Tuning a nanobody against a pentapeptide repeat protein

The target is a pentapeptide repeat-containing protein from Bradymonadales.

Target sequence: MTSLPAPDAYLDHTITGADFTQQRPFETEVYGCTFVDCEFLGADLRNVALIDTTFRGCNLAMVKLRGTRLQGVRFIDCKLMGVSFHELSDFGLSLSFEGCNLNYASLRSLNLRNTRFERCTLQESDLYEADLRKAVFDQCDVTGATWDRANLEGADLCLAHNLAFDPVKCRTRGAKLRLEQLPGLLSRFGFKIEG

Starting nanobody, numbered sequentially along the chain: QVQLVESGGGLVQPGGRLRLSCAASGFTFSNAIMQWYRQSPGTERELVAAIFPGDGSADYGDSVKGRFTISRDNAKTTVYLEMNSLKPEDTATYYCSALWDYDEYWGRGTQVTVSS

Here is the predicted structure of the unmutated complex.
Amino acid sequence: MTSLPAPDAYLDHTITGADFTQQRPFETEVYGCTFVDCEFLGADLRNVALIDTTFRGCNLAMVKLRGTRLQGVRFIDCKLMGVSFHELSDFGLSLSFEGCNLNYASLRSLNLRNTRFERCTLQESDLYEADLRKAVFDQCDVTGATWDRANLEGADLCLAHNLAFDPVKCRTRGAKLRLEQLPGLLSRFGFKIEG
Amino acid sequence: QVQLVESGGGLVQPGGRLRLSCAASGFTFSNAIMQWYRQSPGTERELVAAIFPGDGSADYGDSVKGRFTISRDNAKTTVYLEMNSLKPEDTATYYCSALWDYDEYWGRGTQVTVSS
Repeated sequence: MTSLPAPDAYLDHTITGADFTQQRPFETEVYGCTFVDCEFLGADLRNVALIDTTFRGCNLAMVKLRGTRLQGVRFIDCKLMGVSFHELSDFGLSLSFEGCNLNYASLRSLNLRNTRFERCTLQESDLYEADLRKAVFDQCDVTGATWDRANLEGADLCLAHNLAFDPVKCRTRGAKLRLEQLPGLLSRFGFKIEG
Repeated sequence: QVQLVESGGGLVQPGGRLRLSCAASGFTFSNAIMQWYRQSPGTERELVAAIFPGDGSADYGDSVKGRFTISRDNAKTTVYLEMNSLKPEDTATYYCSALWDYDEYWGRGTQVTVSS
């Protein structure tokens, strides 16, 4: 492990293999940093601004995000289980996920327009009332996710595996689906589908 | 009403072991993320271990990996923390916590003291 910057000095650092689980690691903001293989299990990130920052291979399960601002943040190969993203500040929200485990996470009511989820799991996650216009779920497992009242206009859901939602409860104009996904979206209407 | 009641704390010598239990009621236990936190005087609460629904996967803080094991019994609505190879720095009040329906619930804690 390497020596860590002071809590108010996270500017343009690359931090590898650090343990942040026993402390509030950042005072007010983190800018231009890359965290590689770091442990953040349950870390307190409340009211911190994370800007132009990448987390790669990090364990961020159960991190506390109330009032946190995420602007230009990339999560790559991270564990983000149980994270309450809905508590984030909406201001300037911009993030992406690649290879992440988001099971049991809450993304409800967030502005996630144009957000990319690539090769992620979102099992039992909460997307209630999320704004997902033009979002992309590429090779994602969304088993058991809640989509009620989400805005899916223009979203690319073609590779969102195990997708199930009530289309009546969502905005879906222009959303992209594969034909094979349609029977699961109609099950609540009681159709007999012959094949 | 959600209730979390911890038990099993006590005084133990370094190198010893304890098993904490947390009996839960008032919510859908099998859907909750169950956790153990600890807090020493003058410090912030620290997440020690979490166990997730479904396959029961677990995560541990680095200071306790290999020494502590979290487990759950959904039929008894109880979560456990098996604590081995105890060290004086493990001395703390240990709290059971549940994250259910996006709210966090807490027990009142049980004291663990590791001292000669």

Every structure and outcome here is a computer prediction of the interface, not a laboratory measurement.

Trial 1. What does Y102S, in the binder's CDR3, do? Result: predicted binding is about the same, and the starting design remains the parent, the best so far on which each trial builds. Tyrosine rests against target H86, S106 and D126, whereas serine hydrogen-bonds to D126, perhaps offsetting the lost packing.

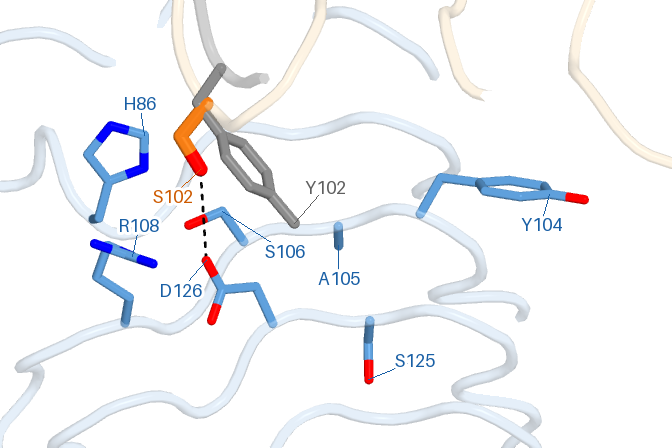
Y102S, with the old side chain gray, the new one orange and target residues, including H86, S106 and D126, blue. The close-ups each come from a single predicted structure, whose polar contacts are dashed; a bond that most other predictions lack is treated as absent in the text.

Trial 2. How does Y102L fare at the same site? Result: the modelled interaction gets stronger, and this becomes the parent. Leucine keeps the contact with target H86 and exchanges S106 and D126 for R108. A compact hydrocarbon may fit between the histidine and arginine better than a ring does.

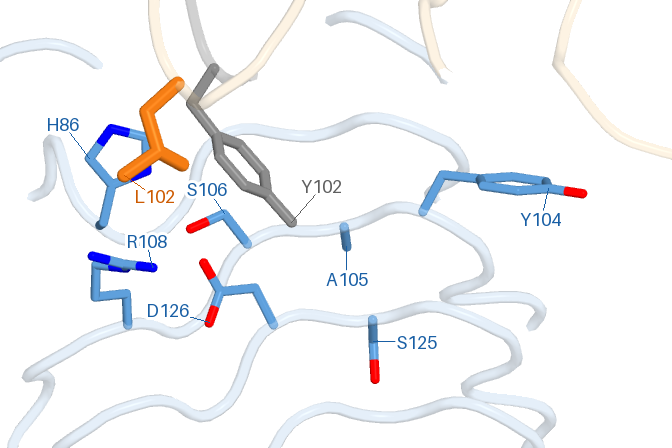
Y102L with target H86, S106, R108 and D126.

Trial 3. What follows from P53D in CDR2? Result: it is predicted to weaken binding sharply and is dropped. Proline lies against target Y104 and hydrogen-bonds to it through the backbone. The variant cannot be placed reliably, so a poor match between aspartate and the aromatic ring is only a guess.

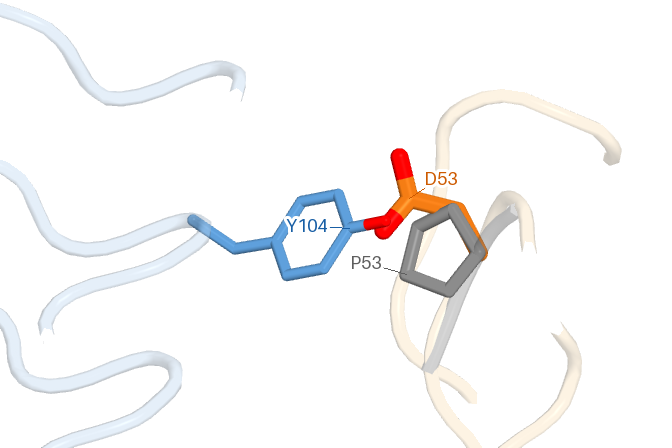
P53D, laid onto the parent's pose, beside target Y104.

Trial 4. And F52S, one position earlier? Result: the modelled interaction gets much weaker, so the parent stays. Phenylalanine nestles among target M62, M81 and Y104. No dependable pose emerges with serine, which is probably too small and polar to cover this greasy patch.

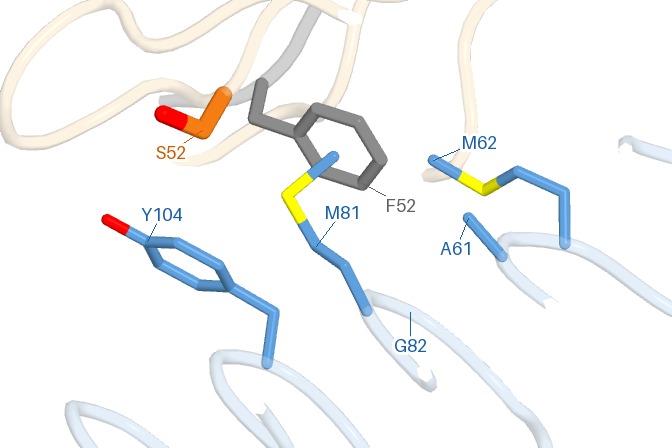
F52S with target M62, M81 and Y104.

Trial 5. What happens when Q35W in CDR1 joins D59Q in CDR2? Result: the pair is far inferior by the score and is discarded. Binder position 35 touches target M62 either way. Glutamine at 59 keeps target L41 and N59 and adds M81, but loses aspartate's salt bridge to K79. The missing charge or the tryptophan's bulk could be responsible.

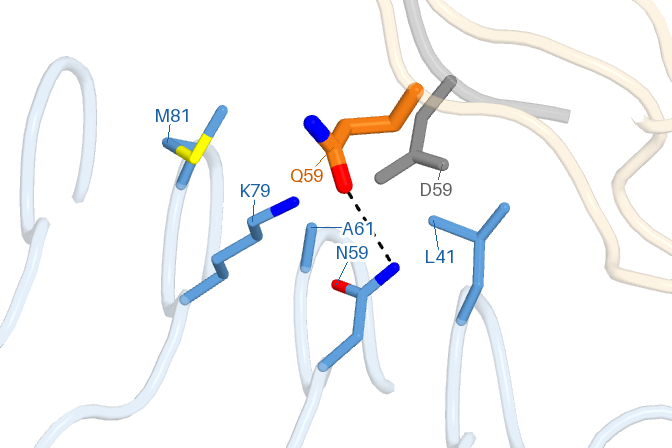
D59Q with target L41, N59, K79 and M81.

Trial 6. Does G54S in CDR2 make a difference? Result: predicted binding hardly moves, and glycine stays. Glycine grazes target Y104, while serine grazes both Y104 and E124. Binder P53 loses its backbone hydrogen bond to target Y104, with no evident net cost.

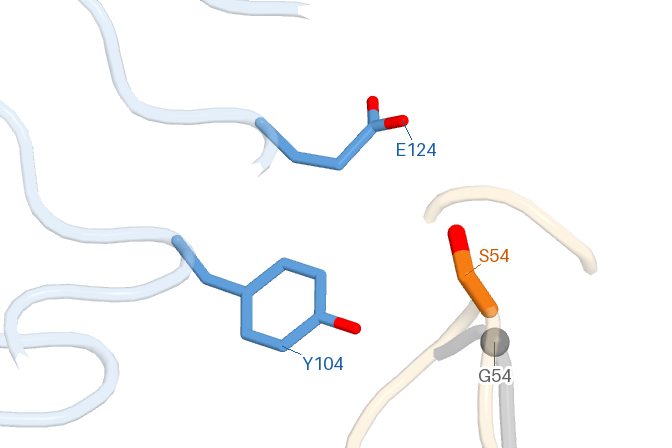
G54S beside target Y104 and E124.

Trial 7. How do F52V in CDR2 and L102F in CDR3 fare together? Result: they are predicted to diminish binding greatly, and neither is kept. Valine retains target M81 and Y104 but no longer reaches M62. Phenylalanine at 102 leaves target H86 and R108 for A105, S106 and D126. Either shift could account for the loss.

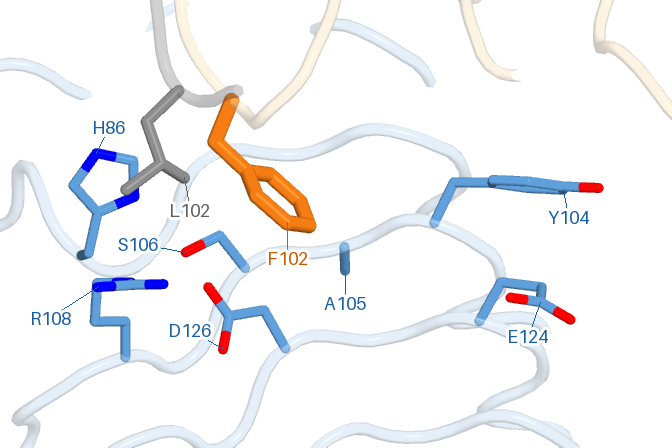
L102F with target H86, A105, S106, R108 and D126.

Trial 8. What about S57F in CDR2 with L99F in CDR3? Result: the modelled interaction gets weaker, and the parent stands. Binder S57 brushes target M81, but its replacement finds no lasting partner. Position 99 only skims target M62, G82 and S84 before and after, so both rings seem to add bulk without useful packing.

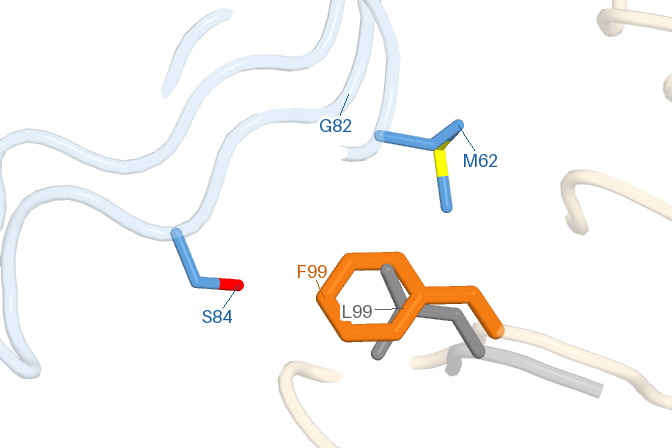
L99F with target M62, G82 and S84.

Trial 9. What does L99V do alone? Result: the score is essentially level, so leucine remains. The shorter valine keeps only a faint touch on target M62, suggesting that leucine's glancing contacts with G82 and S84 matter little.

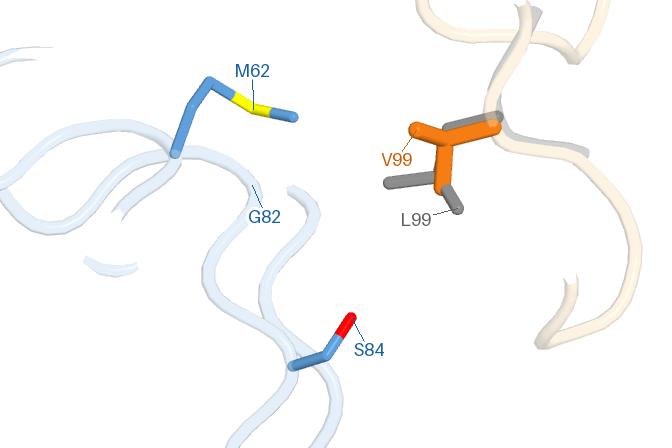
L99V with target M62, G82 and S84.

Trial 10. How does the binder respond to I33Y in CDR1 plus P53A in CDR2? Result: predicted binding falls steeply, and both are rejected. In the parent, I33 leans on target M62 and P53 on target Y104. The variant has no trustworthy pose, and the two mutations' effects cannot be separated.

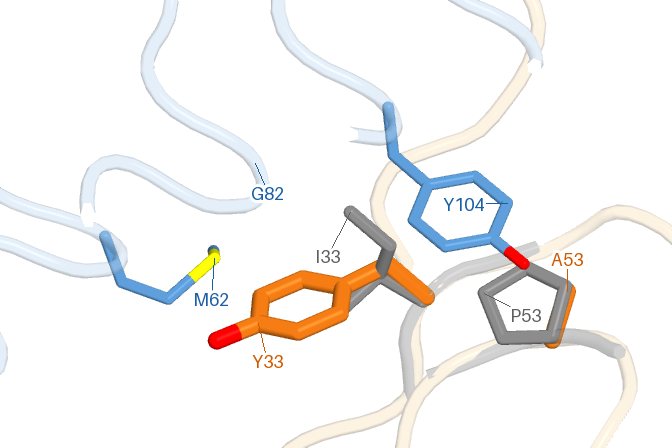
I33Y and P53A, laid onto the parent's pose, with target M62, G82 and Y104.

Trial 11. What is the effect of D59F in CDR2? Result: it is predicted to weaken binding severely and is set aside. The ring spreads over target L41, N59, A61, K79 and M81, but gives up aspartate's hydrogen bond to N59 and salt bridge to K79. Binder L47 also loses target G42 and M62. Broader packing apparently cannot make up for these losses.

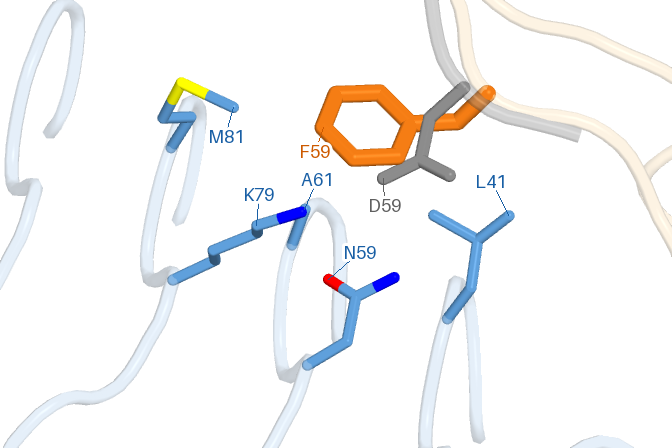
D59F with target L41, N59, A61, K79 and M81.

Trial 12. What comes of F52W and P53V, neighbours in CDR2? Result: the variant is far inferior by the score, and the parent stays. The original pair covers target M62, M81 and Y104, while the variant's placement is uncertain. Tryptophan might crowd the patch, or valine might reshape the loop.

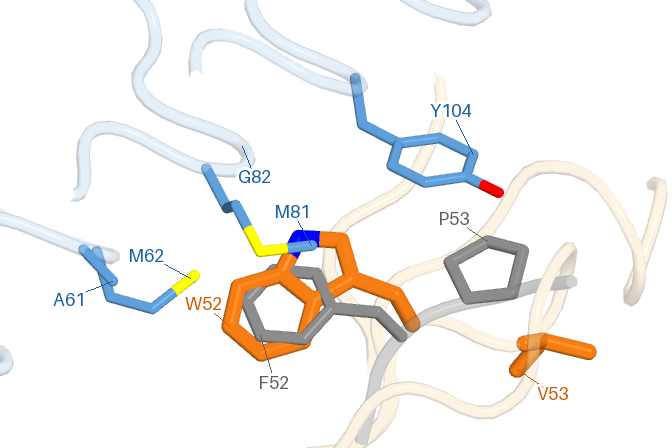
F52W and P53V with target M62, M81 and Y104.

Trial 13. Does G54K in CDR2 make a difference? Result: it is predicted to boost binding and is carried forward. Where glycine scarcely meets target Y104, lysine lies along Y104 and E124, with a backbone hydrogen bond to the first and a salt bridge to the second. Binder D55 gains hydrogen bonds to target Y104 as P53 loses its own. Since serine made little difference here, length, charge or both may matter.

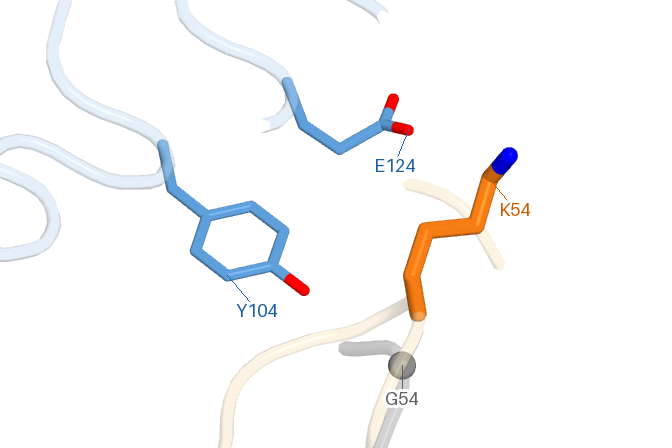
G54K beside target Y104 and E124.

Trial 14. What do I33L in CDR1 and S57R in CDR2 do together? Result: the modelled interaction gets much weaker, and neither is retained. The parent's I33 sits against target M62, and its S57 lightly touches target M81. Without a reliable pose for the variant, contacts cannot explain the drop.

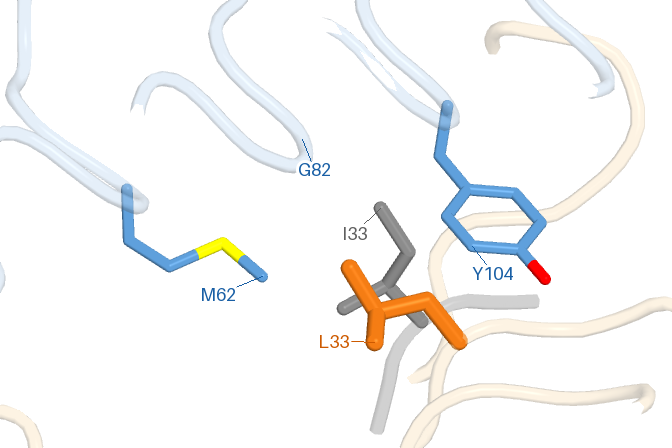
I33L with target M62, G82 and Y104.

Trial 15. How does P53W fare in CDR2? Result: predicted binding is roughly unchanged, and proline stays. Tryptophan rests on target Y104 just as proline does. With binder K54 present, at least, proline is not essential, and a surface that can meet the tyrosine may suffice.

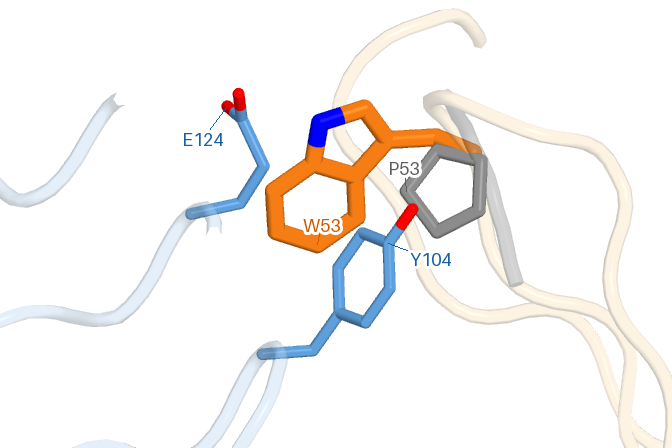
P53W beside target Y104 and E124.

Trial 16. And L102I in CDR3? Result: it scores about even with the parent, which keeps leucine. Both isomers contact target H86 and R108. Binder D101 gains a salt bridge to target R108 while binder K54 loses its bridge to target E124, changes that may cancel or may both be minor.

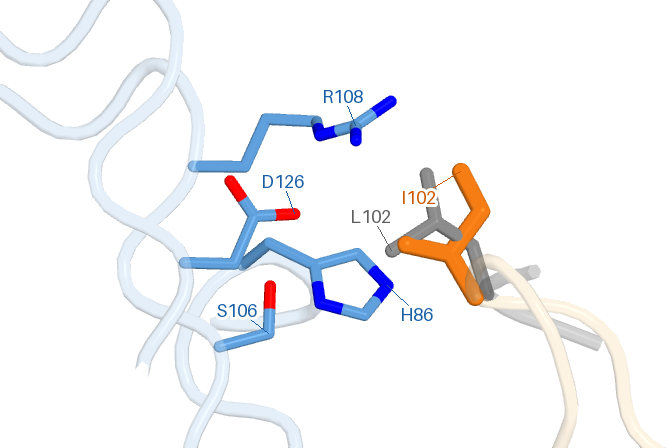
L102I with target H86, S106, R108 and D126.

Trial 17. What happens with A58T and D59E, both in CDR2? Result: the pair is predicted to strengthen binding and is kept. Binder position 58 makes no consistent target contact before or after. Glutamate preserves aspartate's links to target L41, N59 and K79, salt bridge included, and adds packing against K79 and M81. Binder D55 also settles against target Y104. The longer acid is a plausible cause, though neither mutation is tested alone.

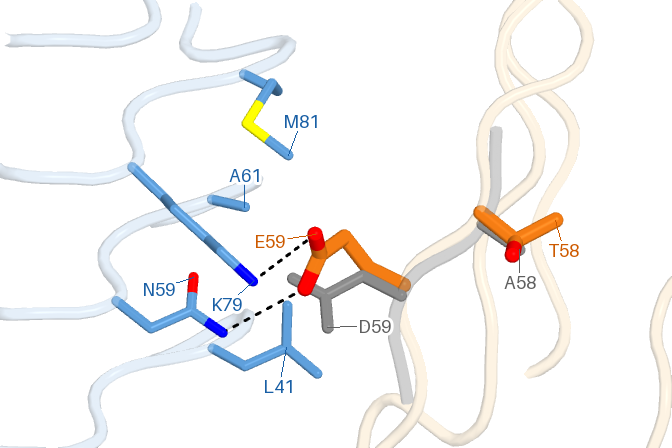
D59E and A58T with target L41, N59, K79 and M81.

The best design overall carries G54K, A58T, D59E and Y102L, and its predicted binding is far stronger than that of the start.

Final sequence: QVQLVESGGGLVQPGGRLRLSCAASGFTFSNAIMQWYRQSPGTERELVAAIFPKDGSTEYGDSVKGRFTISRDNAKTTVYLEMNSLKPEDTATYYCSALWDLDEYWGRGTQVTVSS

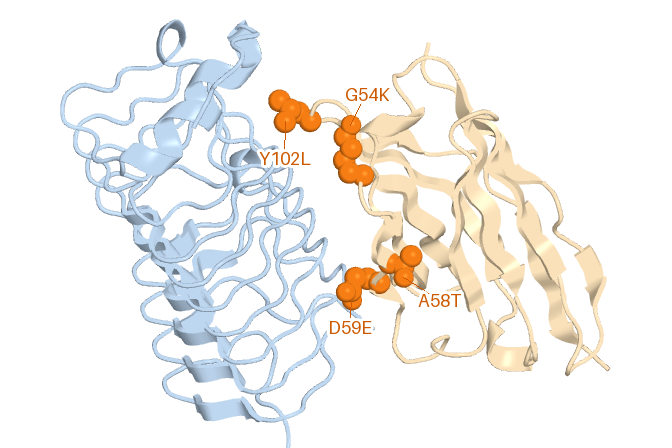
The final complex, with the target pale blue, the binder pale orange and the side chains that differ from the start as orange spheres.

Against this target, the predictions favor a binder that covers the hydrophobic patch of M62, M81 and Y104. Binder F52 spans it, while I33, Q35 and framework L47 help enclose target M62. The binder's CDR2 also holds target Y104 through P53, K54 and D55. Lysine is preferred to glycine or serine at 54, although its salt bridge to target E124 is absent from the final model, so packing and backbone bonding may matter more than charge.

Around that patch, the models favor an acid at binder position 59, facing target N59 and K79, with glutamate alongside T58 faring best. Position 102 suits a branched aliphatic side chain, leucine or isoleucine, against target H86 and R108. Binder Y37 and E104 make polar contacts with target K64, but their importance is untested.

The predictions argue against serine at binder position 52, aspartate at 53 and phenylalanine at 59. The other substitutions at 52, and those at 33, 35 and 57, also call for caution, though they fare poorly in pairs that leave the blame unresolved.